User: A methionine at the very start of the target chain sits in this binding site, beside a set of beta strands. The target is a DUF11 domain-containing protein from Leucothrix, and the binder is a 69-residue minibinder.

Target sequence: MQAYLVKTNAQGKEYRQPAKQTEPGQVLEYSLTYTNETKKTLSGLVVSGPIPANTKYIGRSAKTAVPSDFLVSIDGGASFEREPVRRQQKMADGQMKTVIIPAEKYTNVRWKVKQPIAALGRQLYTYRVAVK

Starting binder: EVRSSLTREAVDGRARAVLRVPLPFRDGSAPIVSVFVVGVSLDGGDEDDEEIAAKQRVKARVVIDDAPR

The predicted pose of the binder on its target:
């Protein structure tokens, strides 16, 4: 994976510079292009992306045109589940309350692809995070 | 664009050809240890599985948006 800062020159043309560090407030878009270079139709593609510790997931930013189940992790990729992420919280008086875990707590995103991957098929997956 | 090794391993309880792509960013001088994981199911043909794994390609990139949002 390579990081770029996208800039516009005086003529209005976009160009890219390599970027090695981030600053608070910046938005990062992660893009992943997958290609099946075999002559075989494959299945069961899983694509997982990290949410770095110095960033937070921008809710609902994950995008693909590929039919898939979207999942998230709040435990560093050990387990994945659909949104909304619900947890039971025991209150001081002993009553249980259901809370929705906010997108800021997400550590990873995942797509479980629901359709076959054609020979030479190419697929794009994107999501965004904000730098803290 | 970053290229990484493709390995065969069990992911999510299924045998998969797995590609792990390290995130290249650093926070200051410290590396950020984060990995994209891409896996595709193998059908159990041992000789074909290695060729299938070798022919899966991933290109990953990060675009930094400096504009306020």
């Amino acid at each position: 994976m390579q990081a770029y800062l996208v800039k516009t020159n005086a003529q209005g043309k976009e160009y890219r510079q390599p970027a090695k560090q981030t600053e608070p407030g910046q938005v990062l878009e992660y893009s992943l292009t997958y290609t099946n270079e075999t002559k075989k139709t494959l299945s069961g593609l899983v694509v997982s992306g990290p949410i770095p510790a110095n960033t937070k997931y921008i809710g609902r930013s994950a995008k693909t045109a590929v039919p898939s189940d979207f999942l998230v992790s709040i435990d560093g990729g050990a387990s994945f589940e659909r949104e909304p992420v619900r947890r039971q919280q025991k209150m001081a008086d002993g009553q249980m309350k259901t809370v929705i875990i906010p997108a800021e707590k997400y550590t990873n995103v995942r797509w479980k692809v629901k359709q076959p991957i054609a020979a030479l098929g190419r697929q794009l997956y994107t999501y965004r995070v904000a730098v803290k | 664009e970053v290229r990484s090794s493709l390995t065969r391993e069990a992911v999510d309880g299924r045998a998969r050809a797995v590609l792990r792509v390290p995130l290249p960013f650093r926070d200051g001088s410290a590396p950020i240890v984060s990995v994209f994981v891409v896996g595709v199911s193998l059908d159990g043909g041992d000789e074909d599985d290695e060729e299938i794994a070798a022919k899966q390609r991933v290109k990953a990139r990060v675009v930094i948006d400096d504009a306020p949002r």

How does the binder sit, and how are edits to it judged?

Expert: Its third strand pairs with the target around Ser43 to Ser48, and its fourth runs between target segments Gln2 to Tyr4 and Val27 to Thr35. Structures and outcomes alike are computed rather than measured, with each effect coming from a comparison of predicted interfaces. Each trial is set against the incumbent, the best design so far.

User: Is p.Arg61Tyr an upgrade?

Expert: No, it is predicted to be a large downgrade. Binder Arg61, in the fourth strand, pairs its backbone with target Ser31 and lies near target Arg16. Removing that like charge might seem helpful, but the tyrosine variant has no reliable placement, and the old contacts don't explain why.

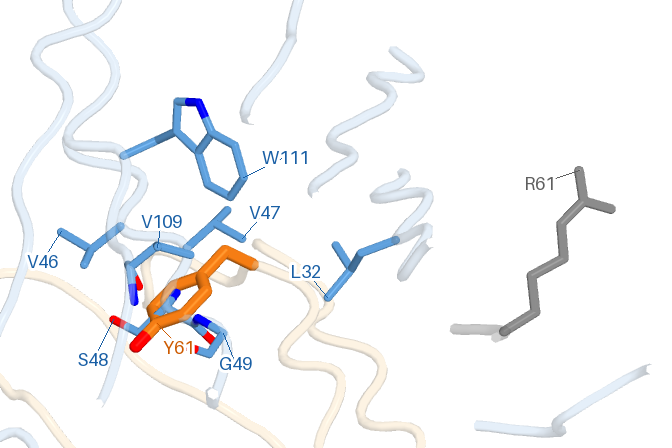
The p.Arg61Tyr variant laid onto the earlier pose, with the old side chain gray, the new one orange and target residues blue, including Leu32, Val47 and Trp111. Here and below, any dashes link polar atoms that lie close in one sampled model; some don't hold up in repeat predictions, and the text doesn't count them.

User: What would you expect p.Val2Glu, p.Gln56Leu, p.Val62Ala and p.Val63Ala together to do to binding?

Expert: Probably weaken it greatly, and the predicted pose becomes uncertain. In the incumbent, binder Val2 touches target Met1, and binder Gln56 hydrogen-bonds to target Tyr34 and Asn36. Binder Val62 rests on target Ala3, Leu28 and Tyr30, and binder Val63 on target Val6. Alanines offer less nonpolar surface and leucine has no amide, but the blame can't be divided here.

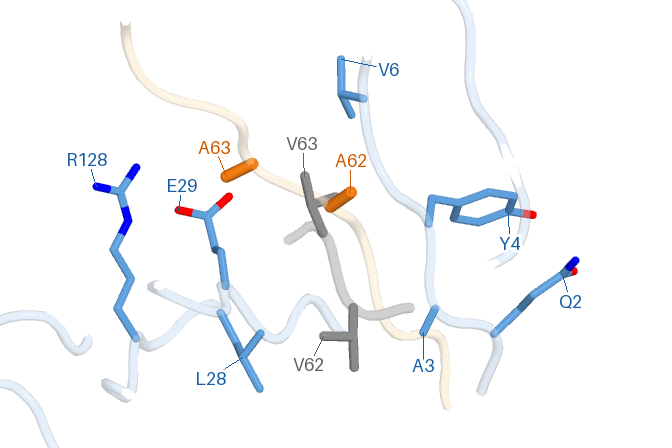
Edits p.Val62Ala and p.Val63Ala laid onto the earlier pose, with target Ala3, Tyr4, Val6 and Leu28.

User: Say whether p.Val58His raises binding.

Expert: It doesn't; predicted binding falls sharply, with no dependable pose. Binder Val58, in the fourth strand, lies against target Leu32. A larger, more polar ring plausibly fits that greasy spot poorly.

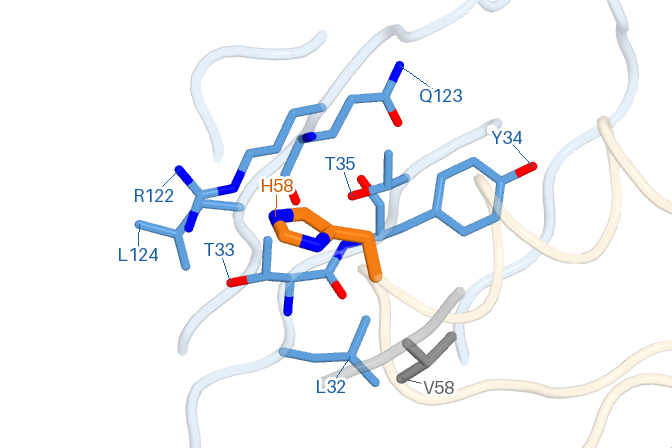
The p.Val58His variant laid onto the earlier pose, with target Leu32, Thr33 and Tyr34.

User: Does the p.Val37Phe variant retain less affinity than the incumbent?

Expert: Yes, it is predicted to retain less, and its placement is doubtful. Binder Val37 pairs with target Ser48 through the backbone, which phenylalanine could also do. Valine's branched shape may support the third strand better, though the contacts don't show a cause.

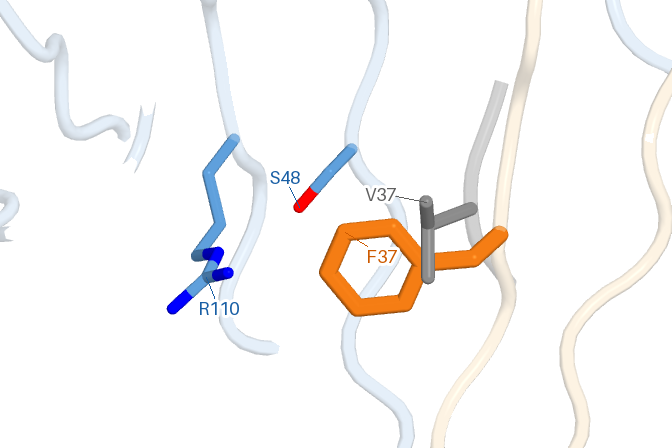
Edit p.Val37Phe with target Ser48 and Arg110.

User: Does p.Asp12Tyr compromise binding?

Expert: Yes, severely in the prediction, which finds no convincing pose. Binder Asp12, in a loop, forms a salt bridge with target Lys112. Neutral tyrosine can't supply that charge pairing, which may account for the loss.

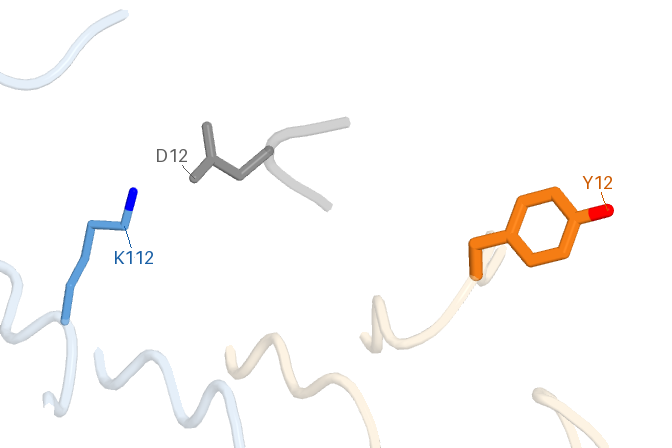
The p.Asp12Tyr variant laid onto the earlier pose, with target Lys112.

User: Is p.Gln56Asn an upgrade?

Expert: No, a large predicted downgrade, with the pose unresolved. Binder Gln56, in the fourth strand, rests on target Tyr34 and hydrogen-bonds to it and to target Asn36. Asparagine keeps the amide but is a carbon shorter, so reach probably matters.

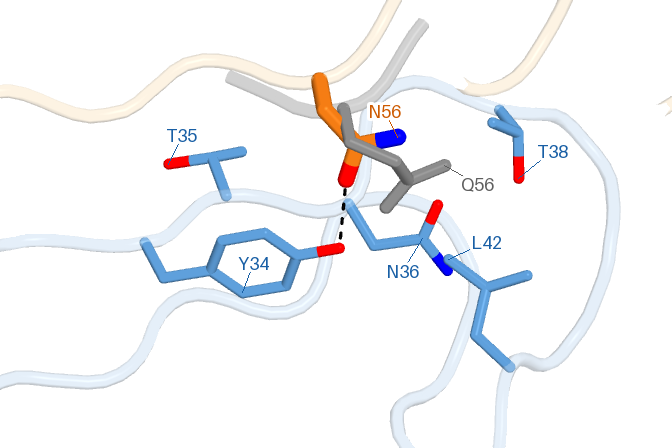
Edit p.Gln56Asn with target Tyr34, Asn36 and Leu42.

User: What would you expect from p.Val2Glu alone?

Expert: Probably weaker binding, and the modelled placement is unreliable. Binder Val2, in the opening loop, touches target Met1, and a charged carboxylate is likely a poor partner for that nonpolar side chain. The drop is smaller than in the earlier combination, suggesting the other edits there also cost something.

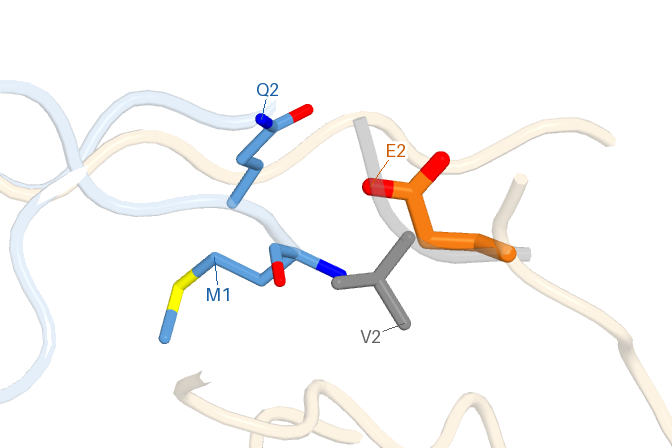
The p.Val2Glu variant laid onto the earlier pose, with target Met1 and Gln2.

User: Say whether p.Pro24Met, p.Ile52Asn, p.Lys59Ser and p.Arg61His together raise binding.

Expert: They don't; they are predicted to lower it greatly, leaving no trustworthy pose. Binder Pro24 ordinarily touches target Met1 and Gln2, and binder Ile52, in the helix, lies on target Lys40 and Leu42. Binder Lys59 and Arg61 pair their backbones with target Thr33 and Ser31. A looser loop, lost helix packing or a less stable strand could each contribute.

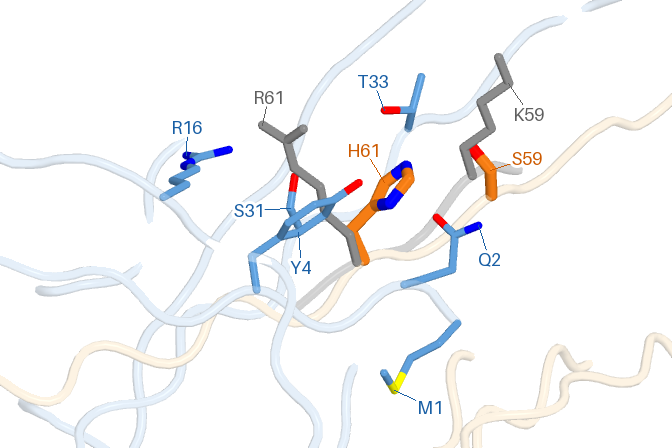
Edits p.Arg61His and p.Lys59Ser with target Tyr4, Arg16, Ser31 and Thr33.

User: Does a variant with p.Leu23Phe, p.Asp48Gln, p.Arg57Asn and p.Ile64Phe retain less affinity?

Expert: Yes, it is predicted to retain less. Binder Phe23 keeps target Tyr30 but loses Pro52. Binder Gln48 gives up the salt bridge to target Lys40, and binder Asn57 trades the one to target Glu37 for a hydrogen bond. Binder Phe64 still touches target Leu5 and Leu28, but loses Gln26 and backbone pairing with Tyr4. Any of these losses could matter.

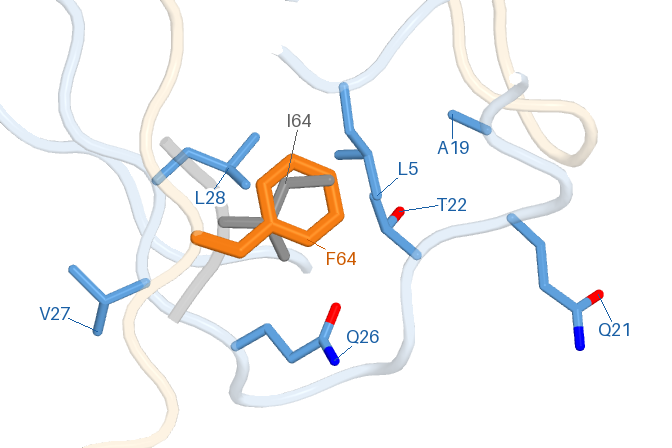
Edit p.Ile64Phe with target Leu5, Gln26 and Leu28.

User: Does p.Gly39Ser compromise binding?

Expert: No, it is a large predicted improvement and becomes the incumbent. Binder residue 39, in the third strand, pairs with the backbone of target Val46 before and after. Elsewhere, binder Arg26, Ile32 and Val40 gain contact with target Gln21, Pro52 and Leu45 respectively, while binder Pro24 leaves target Met1. Serine is less flexible than glycine, so it may steady the strand and help its neighbours settle.

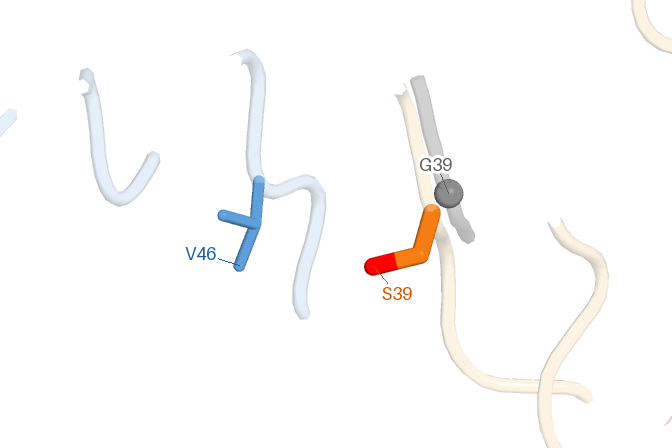
Edit p.Gly39Ser with target Val46.

User: Is p.Gln56Arg an upgrade?

Expert: No, it is computed to be a large downgrade, without a credible pose. The incumbent's Gln56 lies against target Tyr34 and hydrogen-bonds to it. Since shorter asparagine and longer, charged arginine both fare badly, the spot seems to need glutamine's particular length and neutral amide.

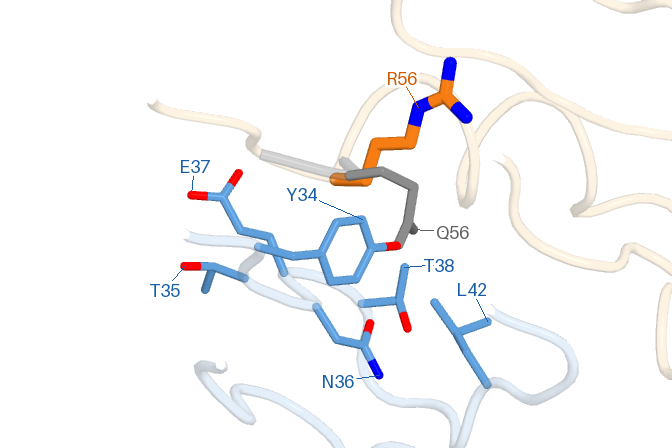
Edit p.Gln56Arg with target Tyr34, Asn36 and Glu37.

User: What would you expect p.Ala60Val to do to binding?

Expert: Probably strengthen it, so the edit joins the incumbent. Binder Ala60, in the fourth strand, makes just a backbone link to target Gln2, whereas valine packs against target Met1 and Leu32. Filling that nonpolar space apparently outweighs the contacts lost between binder Phe25 and target Thr22, and between binder Ile52 and target Lys40. Binder Asp65 also comes near the like-charged target Glu14.

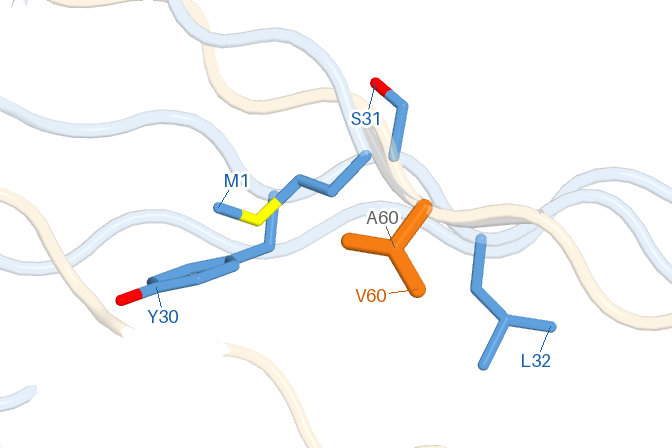
Edit p.Ala60Val with target Met1, Tyr30 and Leu32.

User: Say whether p.Val63Pro raises binding.

Expert: It doesn't; it lowers predicted binding. Binder residue 63 keeps a backbone link to target Glu29, but its side chain shifts from target Val6 to Tyr4, and binder Phe25 leaves target Asn54. Proline lacks an amide hydrogen and restricts the backbone, so it probably strains the fourth strand.

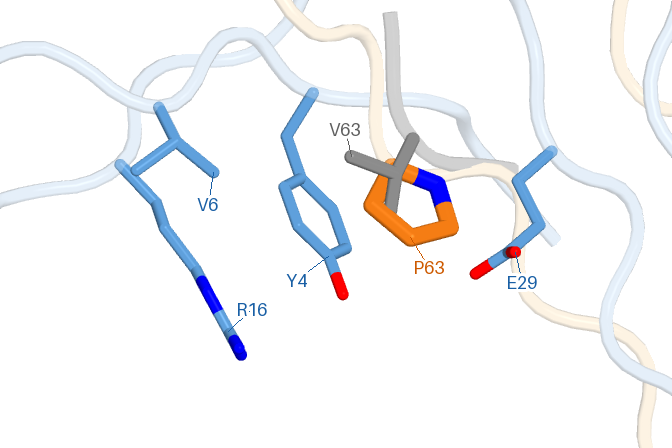
Edit p.Val63Pro with target Tyr4, Val6 and Glu29.

User: Does a variant with p.Pro22Glu, p.Phe25Arg, p.Glu50Arg and p.Asp65Ser retain less affinity?

Expert: No, it is predicted to hold more, and all four edits are carried forward. Binder Arg25, in a loop, keeps phenylalanine's packing on target Asn54 and adds a hydrogen bond. Binder Ser65 still pairs with target Val27, without the charge repulsion from target Glu14. Binder Pro22 only grazes target Met1, and neither Glu22 nor Arg50 holds a lasting contact. Binder Val2 and Ser4 also settle on target Met1. This trial can't assign credit to any one edit.

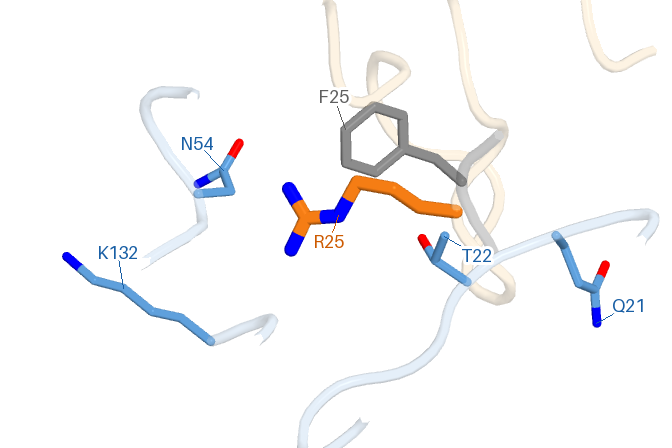
Edit p.Phe25Arg with target Gln21, Thr22 and Asn54.

User: Does reverting one of those, with p.Ser65Asp, compromise binding?

Expert: No, predicted binding roughly matches the incumbent, which keeps serine. Either binder residue pairs with the backbone of target Val27, though binder Val60 slips off target Met1 in the variant. The previous gain therefore probably owes little to position 65.

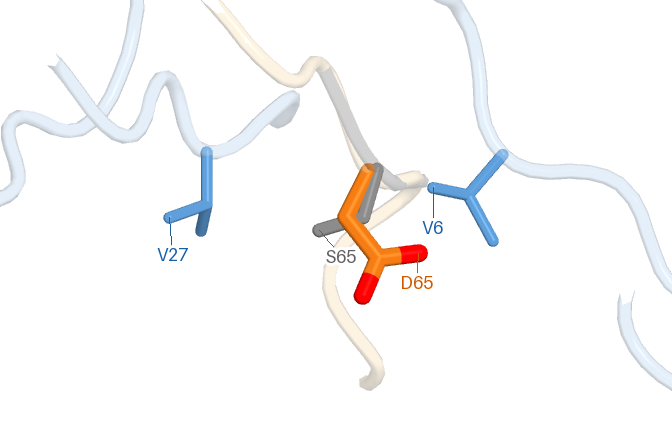
Edit p.Ser65Asp with target Val6 and Val27.

User: Is the combination of p.Glu1Lys, p.Ser4Tyr, p.Ile32Ala and p.Ile64Gly an upgrade?

Expert: No, a large predicted downgrade. Binder Ile32, in the third strand, packs against target Thr22, Pro52, Thr55 and Val131, while alanine merely brushes Pro52 and Asn54. Binder Gly64 still pairs through its backbone but loses isoleucine's packing on target Leu5, Gln26 and Leu28. Binder Tyr4 adds a hydrogen bond to the backbone of target Met1, and binder residue 1 loses a faint touch on target Lys20. The missing isoleucines are the likeliest cause, though neither is tested alone.

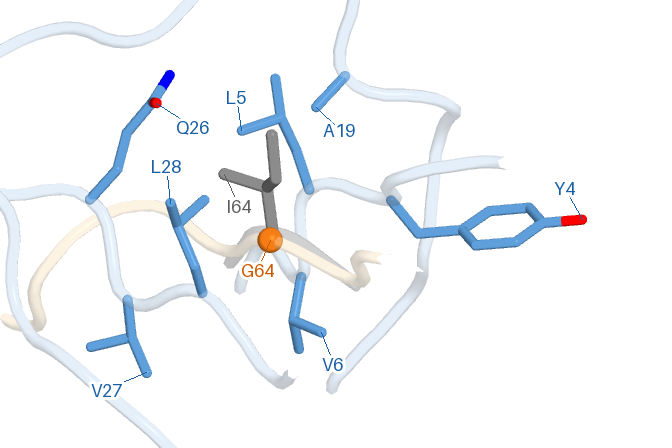
Edit p.Ile64Gly with target Leu5, Gln26 and Leu28.

User: What would you expect p.Ser41Ala to do to binding?

Expert: Probably nothing, so the incumbent stays. Binder Ser41, in the third strand, bonds to the backbone of target Ser43 through both its own backbone and its hydroxyl. Alanine keeps the backbone pairing, which suggests the hydroxyl is dispensable.

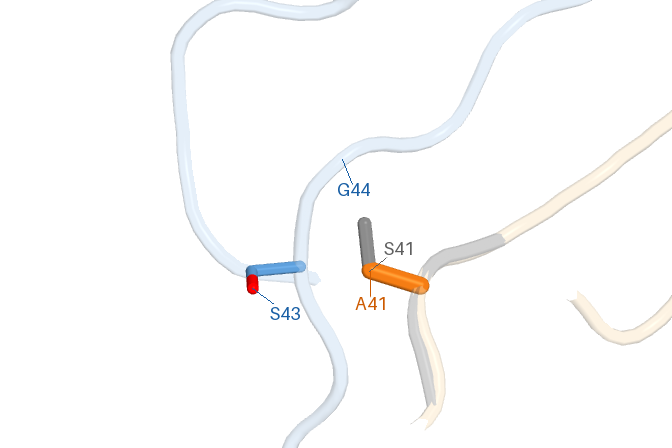
Edit p.Ser41Ala with target Ser43 and Gly44.

User: Say whether p.Ser34Ala raises binding.

Expert: It doesn't; predicted binding is about flat, and serine stays. Binder Ala34, in the third strand, loses serine's hydrogen bond to target Tyr30 but still fits against Tyr30 and Pro50. That fit seems to be enough, with some contacts reshuffling elsewhere.

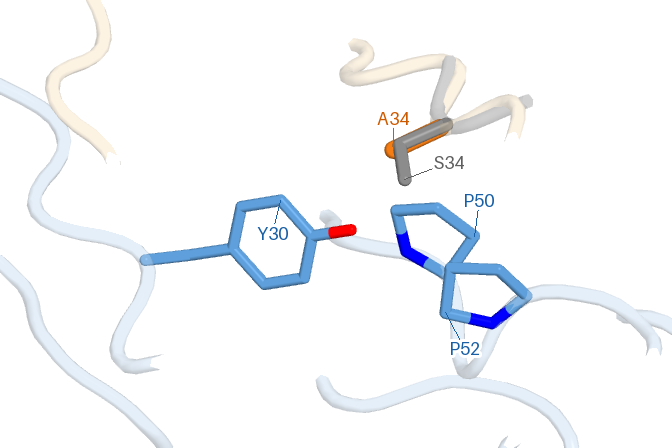
Edit p.Ser34Ala with target Tyr30, Pro50 and Pro52.

User: Does the p.Ser41Leu variant retain less affinity than the incumbent?

Expert: No, it is predicted to retain about the same, and the incumbent stands. Binder Leu41 keeps the backbone pairing with target Ser43 and replaces the hydroxyl bond with packing on target Ser43 and Gly44. With serine, alanine and leucine performing alike, the backbone appears to do the work here.

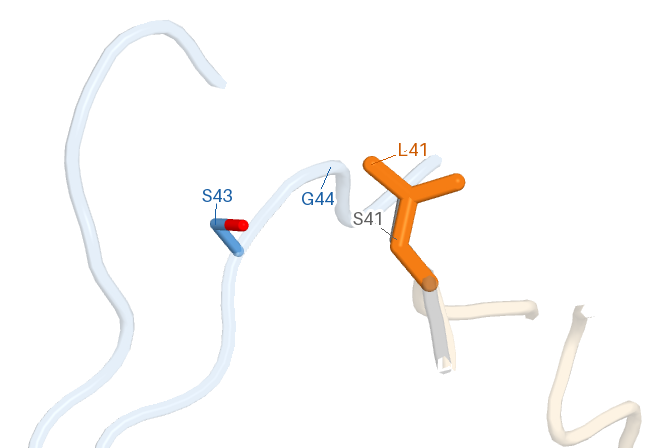
Edit p.Ser41Leu with target Ser43 and Gly44.

User: Which design comes out best overall?

Expert: The one carrying p.Pro22Glu, p.Phe25Arg, p.Gly39Ser, p.Glu50Arg, p.Ala60Val and p.Asp65Ser. It is predicted to bind far better than the start, with a confidently modelled interface.

Final binder: EVRSSLTREAVDGRARAVLRVELPRRDGSAPIVSVFVVSVSLDGGDEDDREIAAKQRVKVRVVISDAPR

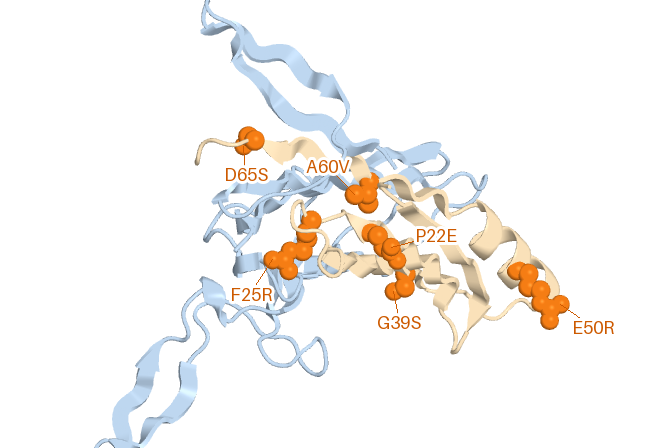
The whole final complex, with the target pale blue, the binder pale orange and side chains that differ from the start as orange spheres.

User: What does this target want from a binder?

Expert: The predictions favor steady strand pairing with close nonpolar packing. In the binder's third strand, that means valine at 37 and serine over glycine at 39, opposite target Ser48 and Val46. In the fourth, it means valines at 58 and 60 against target Leu32, and glutamine at 56 for target Tyr34. Binder Val2 suits target Met1.

Binder Ile32, Val62 and Ile64 also look worth keeping, as do the salt bridges from binder Asp48 and Arg57 to target Lys40 and Glu37, though these are only changed in groups. Binder Arg25 against target Asn54 likewise comes from a group. Binder Phe36 and Val38 cover the nonpolar patch around target Leu32 but go untested. Binder positions 34, 41 and 65 tolerate the alternatives tried.

The predictions disfavor proline at binder position 63, histidine at 58, a negative charge at 2, a shorter or charged side chain at 56, and aromatic replacements for binder Asp12, Val37 or Arg61.